# Designing a minibinder against a GIY-YIG domain protein

The target is a GIY-YIG domain-containing protein from unclassified Candidatus Aminicenantes.

Target sequence: MMGFTRWGYYFYGPFSDLDELSDTPGVYVLLCEIGKNILDVGESENVRARVKNHERSDCWRENCFGAIIYSVTYILDEEERRELEKRIRESERVACGER

Starting binder, a helical design of 79 residues: NSGKMAEALRIMRSYAENGHEILEAFVELAREAGDDEKAKEKLEEKLRRILRNFLRSNGAGAEEADELIEILVEAAKSA

Folding the sequences together gives this model.
């Protein structure tokens, strides 16, 4: 059991170690380990680099008592990634990213 | 007090299996803050934010969530 299926895609994770993410195009979903609320969602040509250097990291900490956990689905096509990100933001209450 | 907290934990679990962990984490952090009232005030603000997102994500309406938050925060502060 290395992941879950949600929003029509299979996601790897959730991981507690950022280095489990790959330098690969995809859609990431960050959750707070305590309570499992969704902190953020995004798409990138390089998921690990994006998450590692993300400008919203303060927002993540302000909405989580404890560890942030990472999940990802790898998708090569940019338009498909953007559509999935939009689908998740429209269907979920995402704590961060309304800026 | 202890009865209020037990009910609050039950309410949180009714929305999601691990929901009660949010309140337990707050209680532990508030205890660690000790007499630092400014830190405890910030923790309470954070708890309210997390609870609203949690409740709304798990099916509570806006008004229902706001009402539940007051109950849940009071219970957790009194624990």

The site combines the target's loop from Glu33 to Asn37, its helical residues Arg61 to Asn63, and further loop residues including Cys64, Phe65 and Arg93. The binder meets it mainly with helices 2 and 3.

All structures and outcomes here are predicted by computation, not measured in a laboratory. Each candidate carries mutations in the binder and is compared with the reference, the best design so far.

## Around Phe65, Arg93 and the Gly35 loop

Q: Binder Ile50, in helix 3, rests against target Asn63, Cys64 and Phe65. What does Ile50→Leu do?

A: The modelled interface deteriorates, so isoleucine stays. Leucine reaches the same residues, which suggests that side-chain shape matters here as well as hydrophobicity.

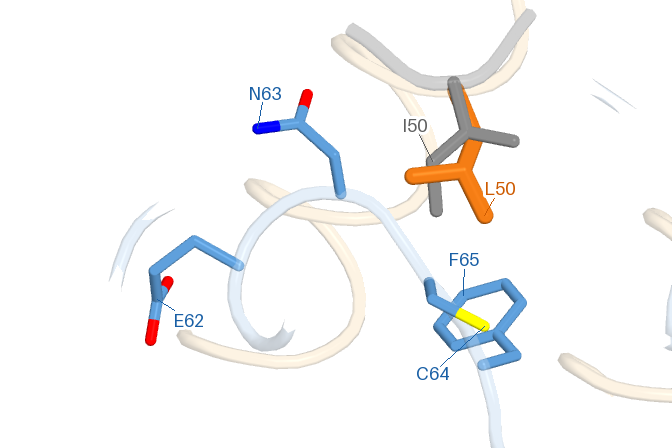
Ile50→Leu, with the old side chain gray, the new one orange, and target Glu62, Asn63, Cys64 and Phe65 blue. The close-ups each come from a single predicted structure, whose polar contacts are dashed; the text follows the consensus of the predictions, so the two can differ.

Q: Further along helix 3, binder Ser57 grazes target Arg93. How does Ser57→Glu fare?

A: This candidate is expected to be a weaker binder and is dropped. Glutamate lies against Arg93 but forms no salt bridge, so its charge may lose water without compensation.

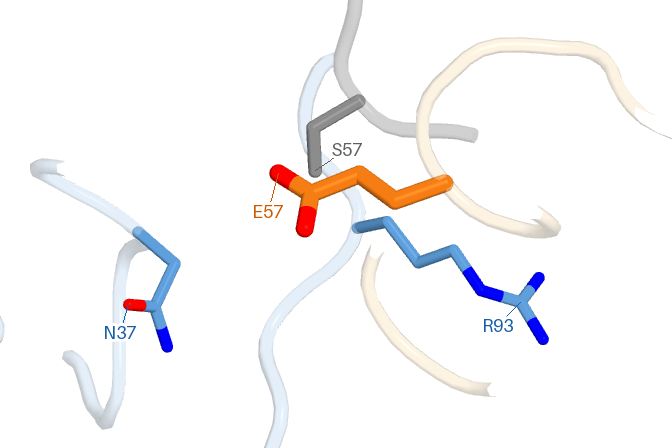
Ser57→Glu with target Asn37 and Arg93.

Q: Binder Phe54, also in helix 3, has marginal contact with target Gly35. What follows from Phe54→Tyr?

A: Predicted binding is about the same, and the reference stands. Tyrosine makes no lasting target contact, so its hydroxyl apparently adds nothing.

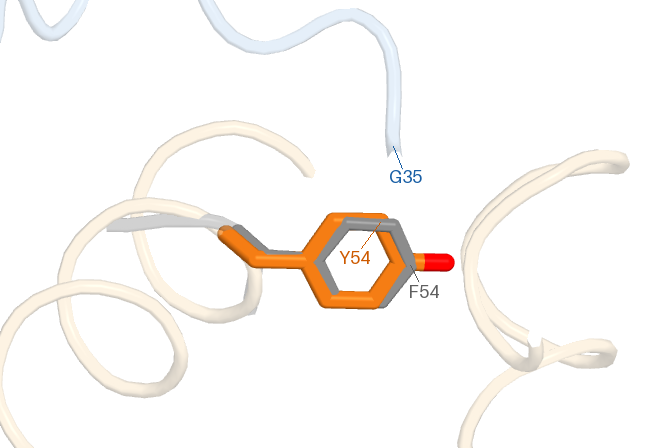
Phe54→Tyr with target Gly35.

Q: Binder Ile22, in helix 2, contacts target Ile34, Gly35 and Phe65, while binder Arg56, in helix 3, lies against the like-charged target Arg93. What happens with Ile22→Tyr plus Arg56→Leu?

A: A much weaker binder is expected, and the pair is rejected. The binder can no longer be placed reliably on the target. Tyrosine may be too bulky, but this candidate cannot separate the two mutations.

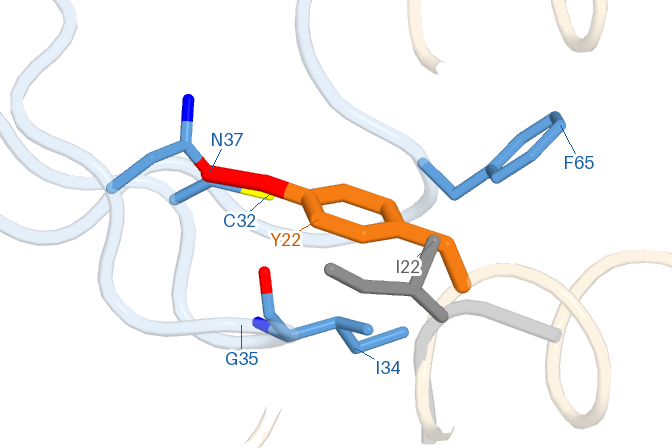
Ile22→Tyr with target Ile34, Gly35, Asn37 and Phe65.

Q: Binder Met12, in helix 1, has no stable target contact. What if Met12→Leu accompanies Arg56→Leu, beside target Arg93?

A: The modelled interface improves, and both mutations enter the reference. Leu12 stays out of contact, while Leu56 rests against Arg93. Relief of charge repulsion is a plausible reason, though neither mutation is tested alone. The result also points to Tyr22 as the previous candidate's likelier problem.

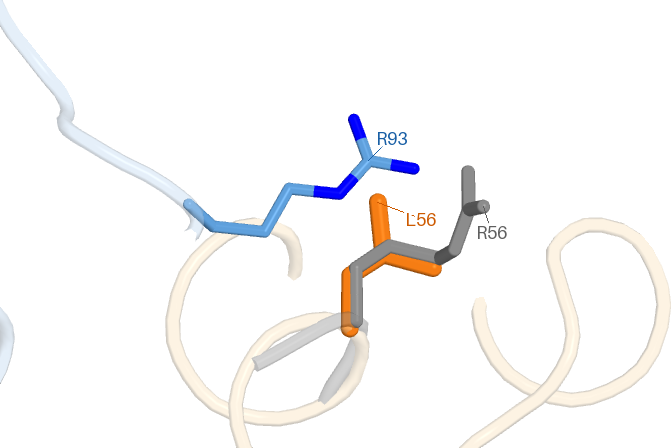
Arg56→Leu with target Arg93.

Q: Asn18, in a binder loop, brushes target Gly35 and Lys36. What does Asn18→Ser bring?

A: The candidate is expected to be a stronger binder and becomes the reference. Serine makes the same faint contacts, which leave the gain unexplained.

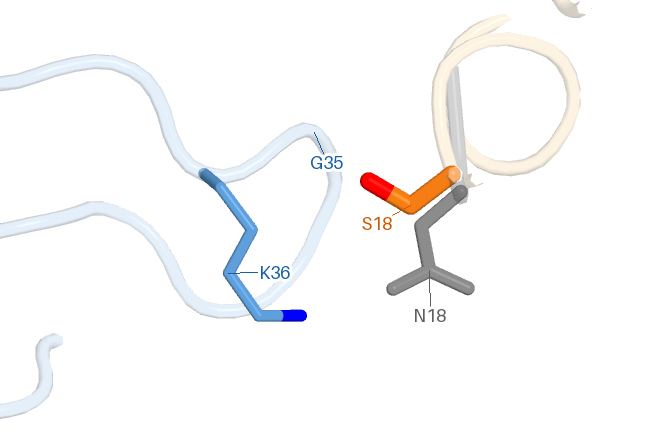
Asn18→Ser with target Gly35 and Lys36.

## Along binder helix 3

Q: Binder Lys46 hydrogen-bonds to the backbone of target Arg61 and Cys64 and lies along Glu62 and Phe65. What comes of Lys46→His together with Ser57→Val, at the edge of target Arg93?

A: The modelled interface deteriorates sharply, and neither mutation is kept. No dependable binding arrangement emerges. Histidine may be too short to replace lysine's hydrogen bonds, although valine, which suits helices poorly, could share the blame.

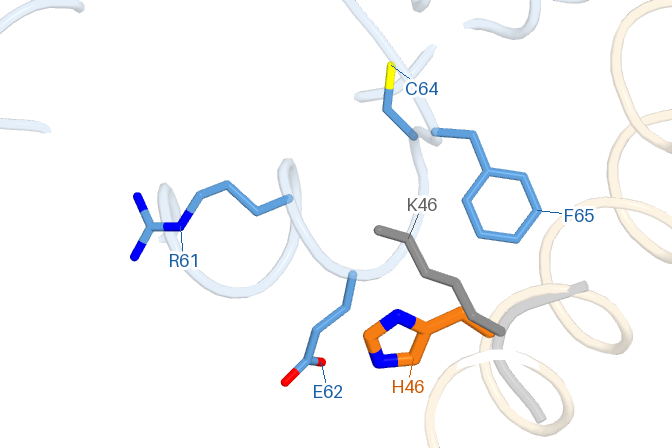
Lys46→His with target Arg61, Glu62, Cys64 and Phe65.

Q: Binder Phe54 now skims both Gly35 and Asn37 of the target. How does Phe54→Leu compare?

A: It is expected to give a weaker binder, so phenylalanine remains. Leucine skims only Gly35. Binder Ser18 gains contact with Gly35, and binder Glu21 and Ser57 gain hydrogen bonds to the backbone of target Gly35 and Arg93, respectively. However, the bonds from binder Ile50's backbone to target Asn37 and from binder Asn53 to target Asn63 vanish, perhaps outweighing those gains.

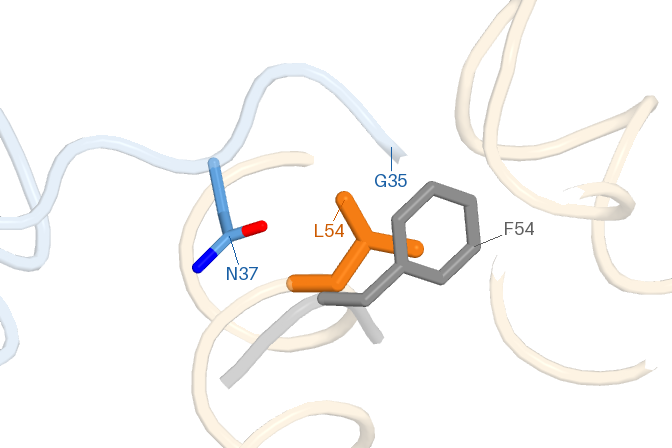
Phe54→Leu with target Gly35 and Asn37.

## Facing Ile34, Gly35 and Phe65

Q: Binder Ala25, in helix 2, sits against target Ile34 and Phe65. What is the effect of Ala25→Val?

A: The modelled interface deteriorates, and alanine is retained. Valine keeps both contacts, but its branched side chain may crowd them or strain the helix.

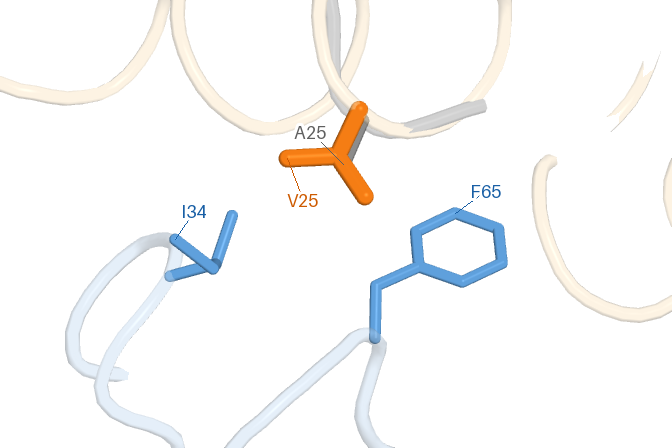
Ala25→Val with target Ile34 and Phe65.

Q: What about Ala25→Leu, beside the same target residues?

A: This candidate is expected to be a far weaker binder and is discarded. Leucine contacts Phe65 but loses Ile34, and target Gly35 now meets binder Phe54 instead of Ile22. Together with valine, this suggests a tight space where extra bulk displaces the helix.

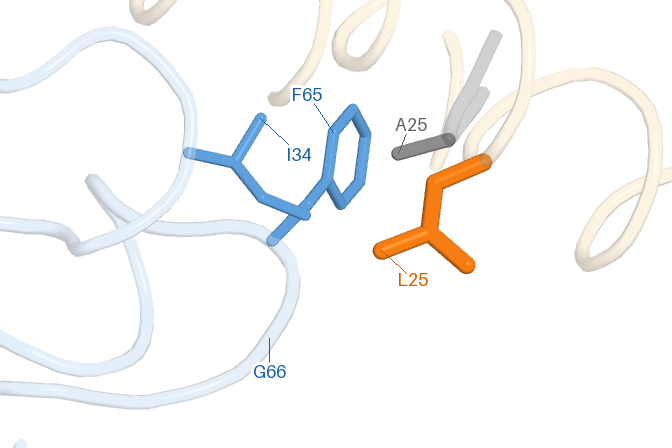
Ala25→Leu with target Ile34, Phe65 and Gly66.

Q: Binder Phe54 lightly touches target Gly35 and Asn37. What does Phe54→Pro do?

A: The modelled interface deteriorates greatly, leaving the reference unchanged. Proline has no steady target contact. Binder Asn53 gains contact with target Arg93, and binder Arg52 no longer sits near that like charge, but the hydrogen bonds to target Asn37 and Asn63 are lost again. Proline probably distorts helix 3.

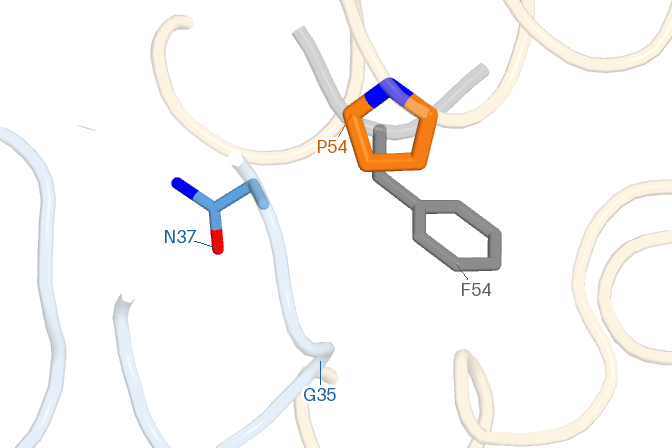
Phe54→Pro with target Gly35 and Asn37.

Q: Binder Leu29, in helix 2, leans on target Phe65. How does Leu29→Ala fare?

A: A stronger binder is expected, and Ala29 joins the reference. Alanine makes no stable target contact, and binder Ile22 also lets go of Phe65. Binder Asn53 gives up its bond to target Asn63 and settles against target Arg93. Less bulk may let the helices seat better, though the contacts alone do not explain the gain.

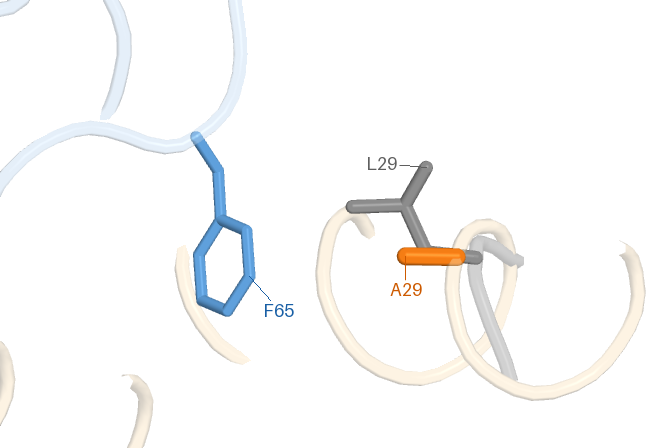
Leu29→Ala with target Phe65.

## The Arg61–Cys64 backbone and the Arg93 edge

Q: Binder Lys46 still bonds to the backbone of target Arg61 and Cys64, and binder Ser57 just reaches target Arg93. What follows from Lys46→Arg with Ser57→Asn?

A: The modelled interface deteriorates severely, and both are dropped. Arg46 touches target Glu62 and Phe65 but lacks the backbone bonds, and binder Ile22 loses target Ile34. Asn57 contacts Arg93 and hydrogen-bonds to its backbone, apparently without making up the difference. Either mutation could contribute.

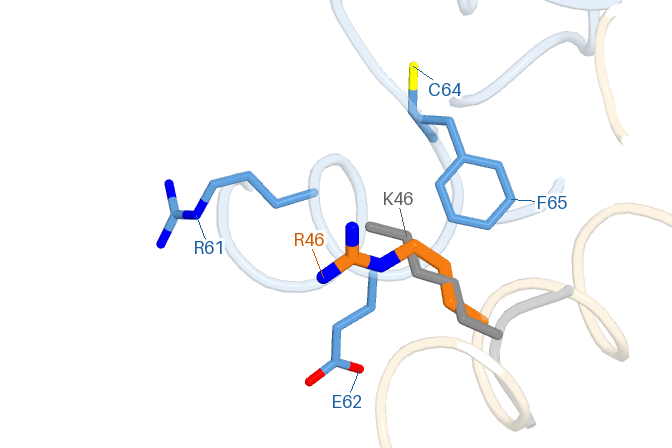
Lys46→Arg with target Arg61, Glu62, Cys64 and Phe65.

Q: What does Ser57→Ala do at that glancing contact with target Arg93?

A: Expected binding is essentially unchanged, so serine stays. Alanine rests against Arg93, and the serine hydroxyl seems dispensable.

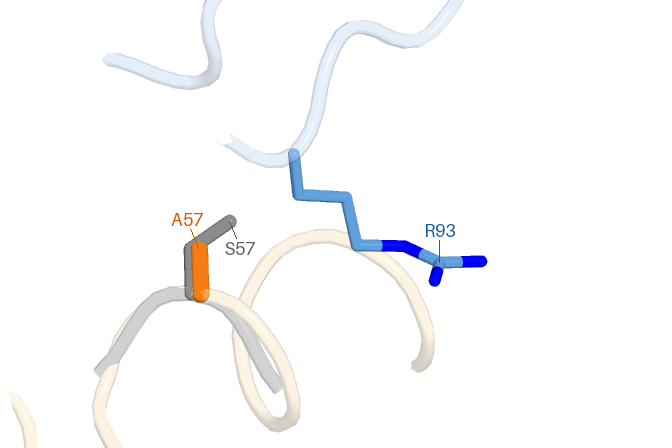
Ser57→Ala with target Arg93.

Q: Binder Arg31, in helix 2, has no lasting target contact. What if Arg31→Lys is combined with Ser57→Ala?

A: The modelled interface holds level, and neither mutation is adopted. Ala57 again meets target Arg93, while Lys31 keeps the positive charge and stays out of contact, probably explaining its lack of effect.

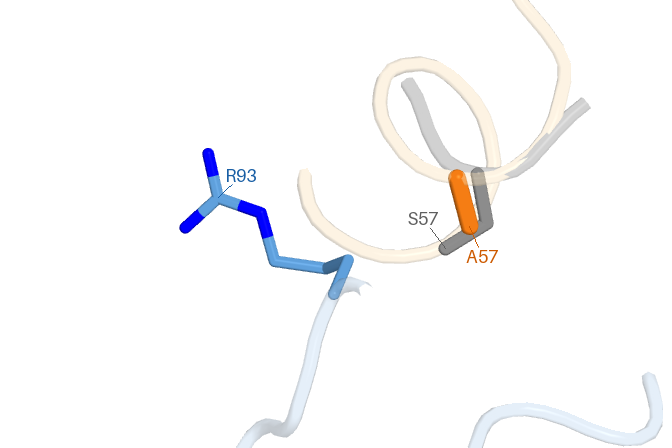
Ser57→Ala beside target Arg93.

Q: Binder Arg49, in helix 3, hydrogen-bonds to the backbone of target Glu62. What results from Arg49→Lys?

A: The candidate is expected to be a much weaker binder and is set aside. Lysine forms a salt bridge with Glu62, but the backbone bond disappears, as does the bond from binder Ile50 to target Asn37. Arginine's reach and hydrogen-bonding geometry seem to matter more than charge alone.

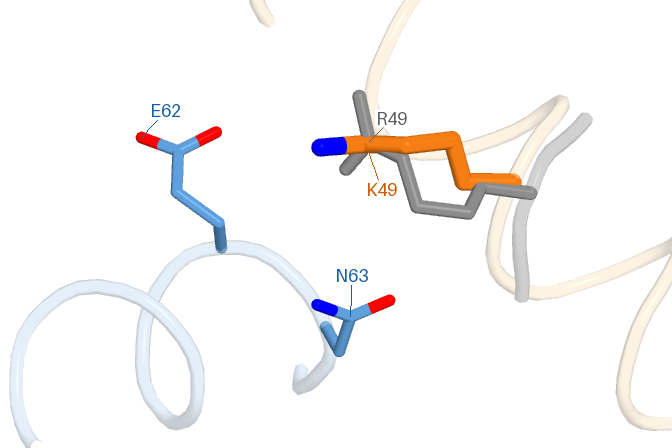
Arg49→Lys with target Glu62 and Asn63.

Q: How does Lys46→Arg fare alone, replacing the side chain that bonds to target Arg61 and Cys64?

A: The modelled interface deteriorates, so lysine is kept. Arginine retains contact with target Glu62 and Phe65 but loses both backbone bonds, suggesting that its broad tip fits poorly where lysine's compact amine sits. The loss is smaller than with the earlier pair, implying that Asn57 adds harm there.

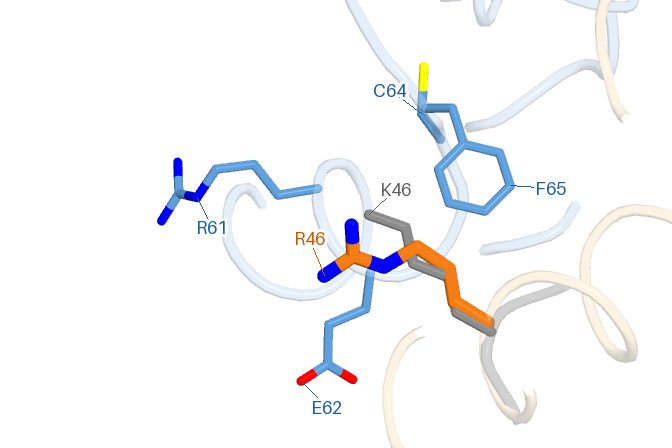
Lys46→Arg beside target Arg61, Glu62, Cys64 and Phe65.

## The whole interface

The best design carries Met12→Leu, Asn18→Ser, Leu29→Ala and Arg56→Leu. It is expected to be a much stronger binder than the starting design, and its interface is predicted with confidence.

Final sequence: NSGKMAEALRILRSYAESGHEILEAFVEAAREAGDDEKAKEKLEEKLRRILRNFLLSNGAGAEEADELIEILVEAAKSA

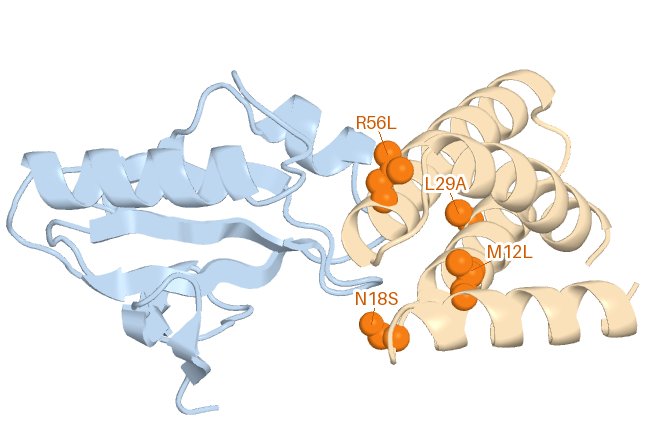
The final complex, with the target pale blue, the binder pale orange and the side chains that differ from the start as orange spheres.

The predictions favor a closely fitted hydrophobic patch. Binder Ala25, Phe26, Leu47 and Ile50 surround target Phe65, while binder Ile22 covers target Ile34 and Gly35. Binder positions 25 and 29 do best with alanine, and position 50 prefers isoleucine to leucine.

Beside this patch, the models favor precise hydrogen bonds to the target backbone, from lysine at binder position 46 and arginine at 49. Binder Ile50's backbone also bonds to target Asn37. Target Arg93 is met by the binder's neutral Asn53 and Leu56, with Asn53 supplying a hydrogen bond. At the margins, an aromatic ring at binder position 54, serine at 18 and a small residue at 57 are preferred.

The predictions argue against added bulk at binder position 25 and probably 22, leucine or proline at 54, glutamate at 57, and treating lysine and arginine as interchangeable at 46 and 49.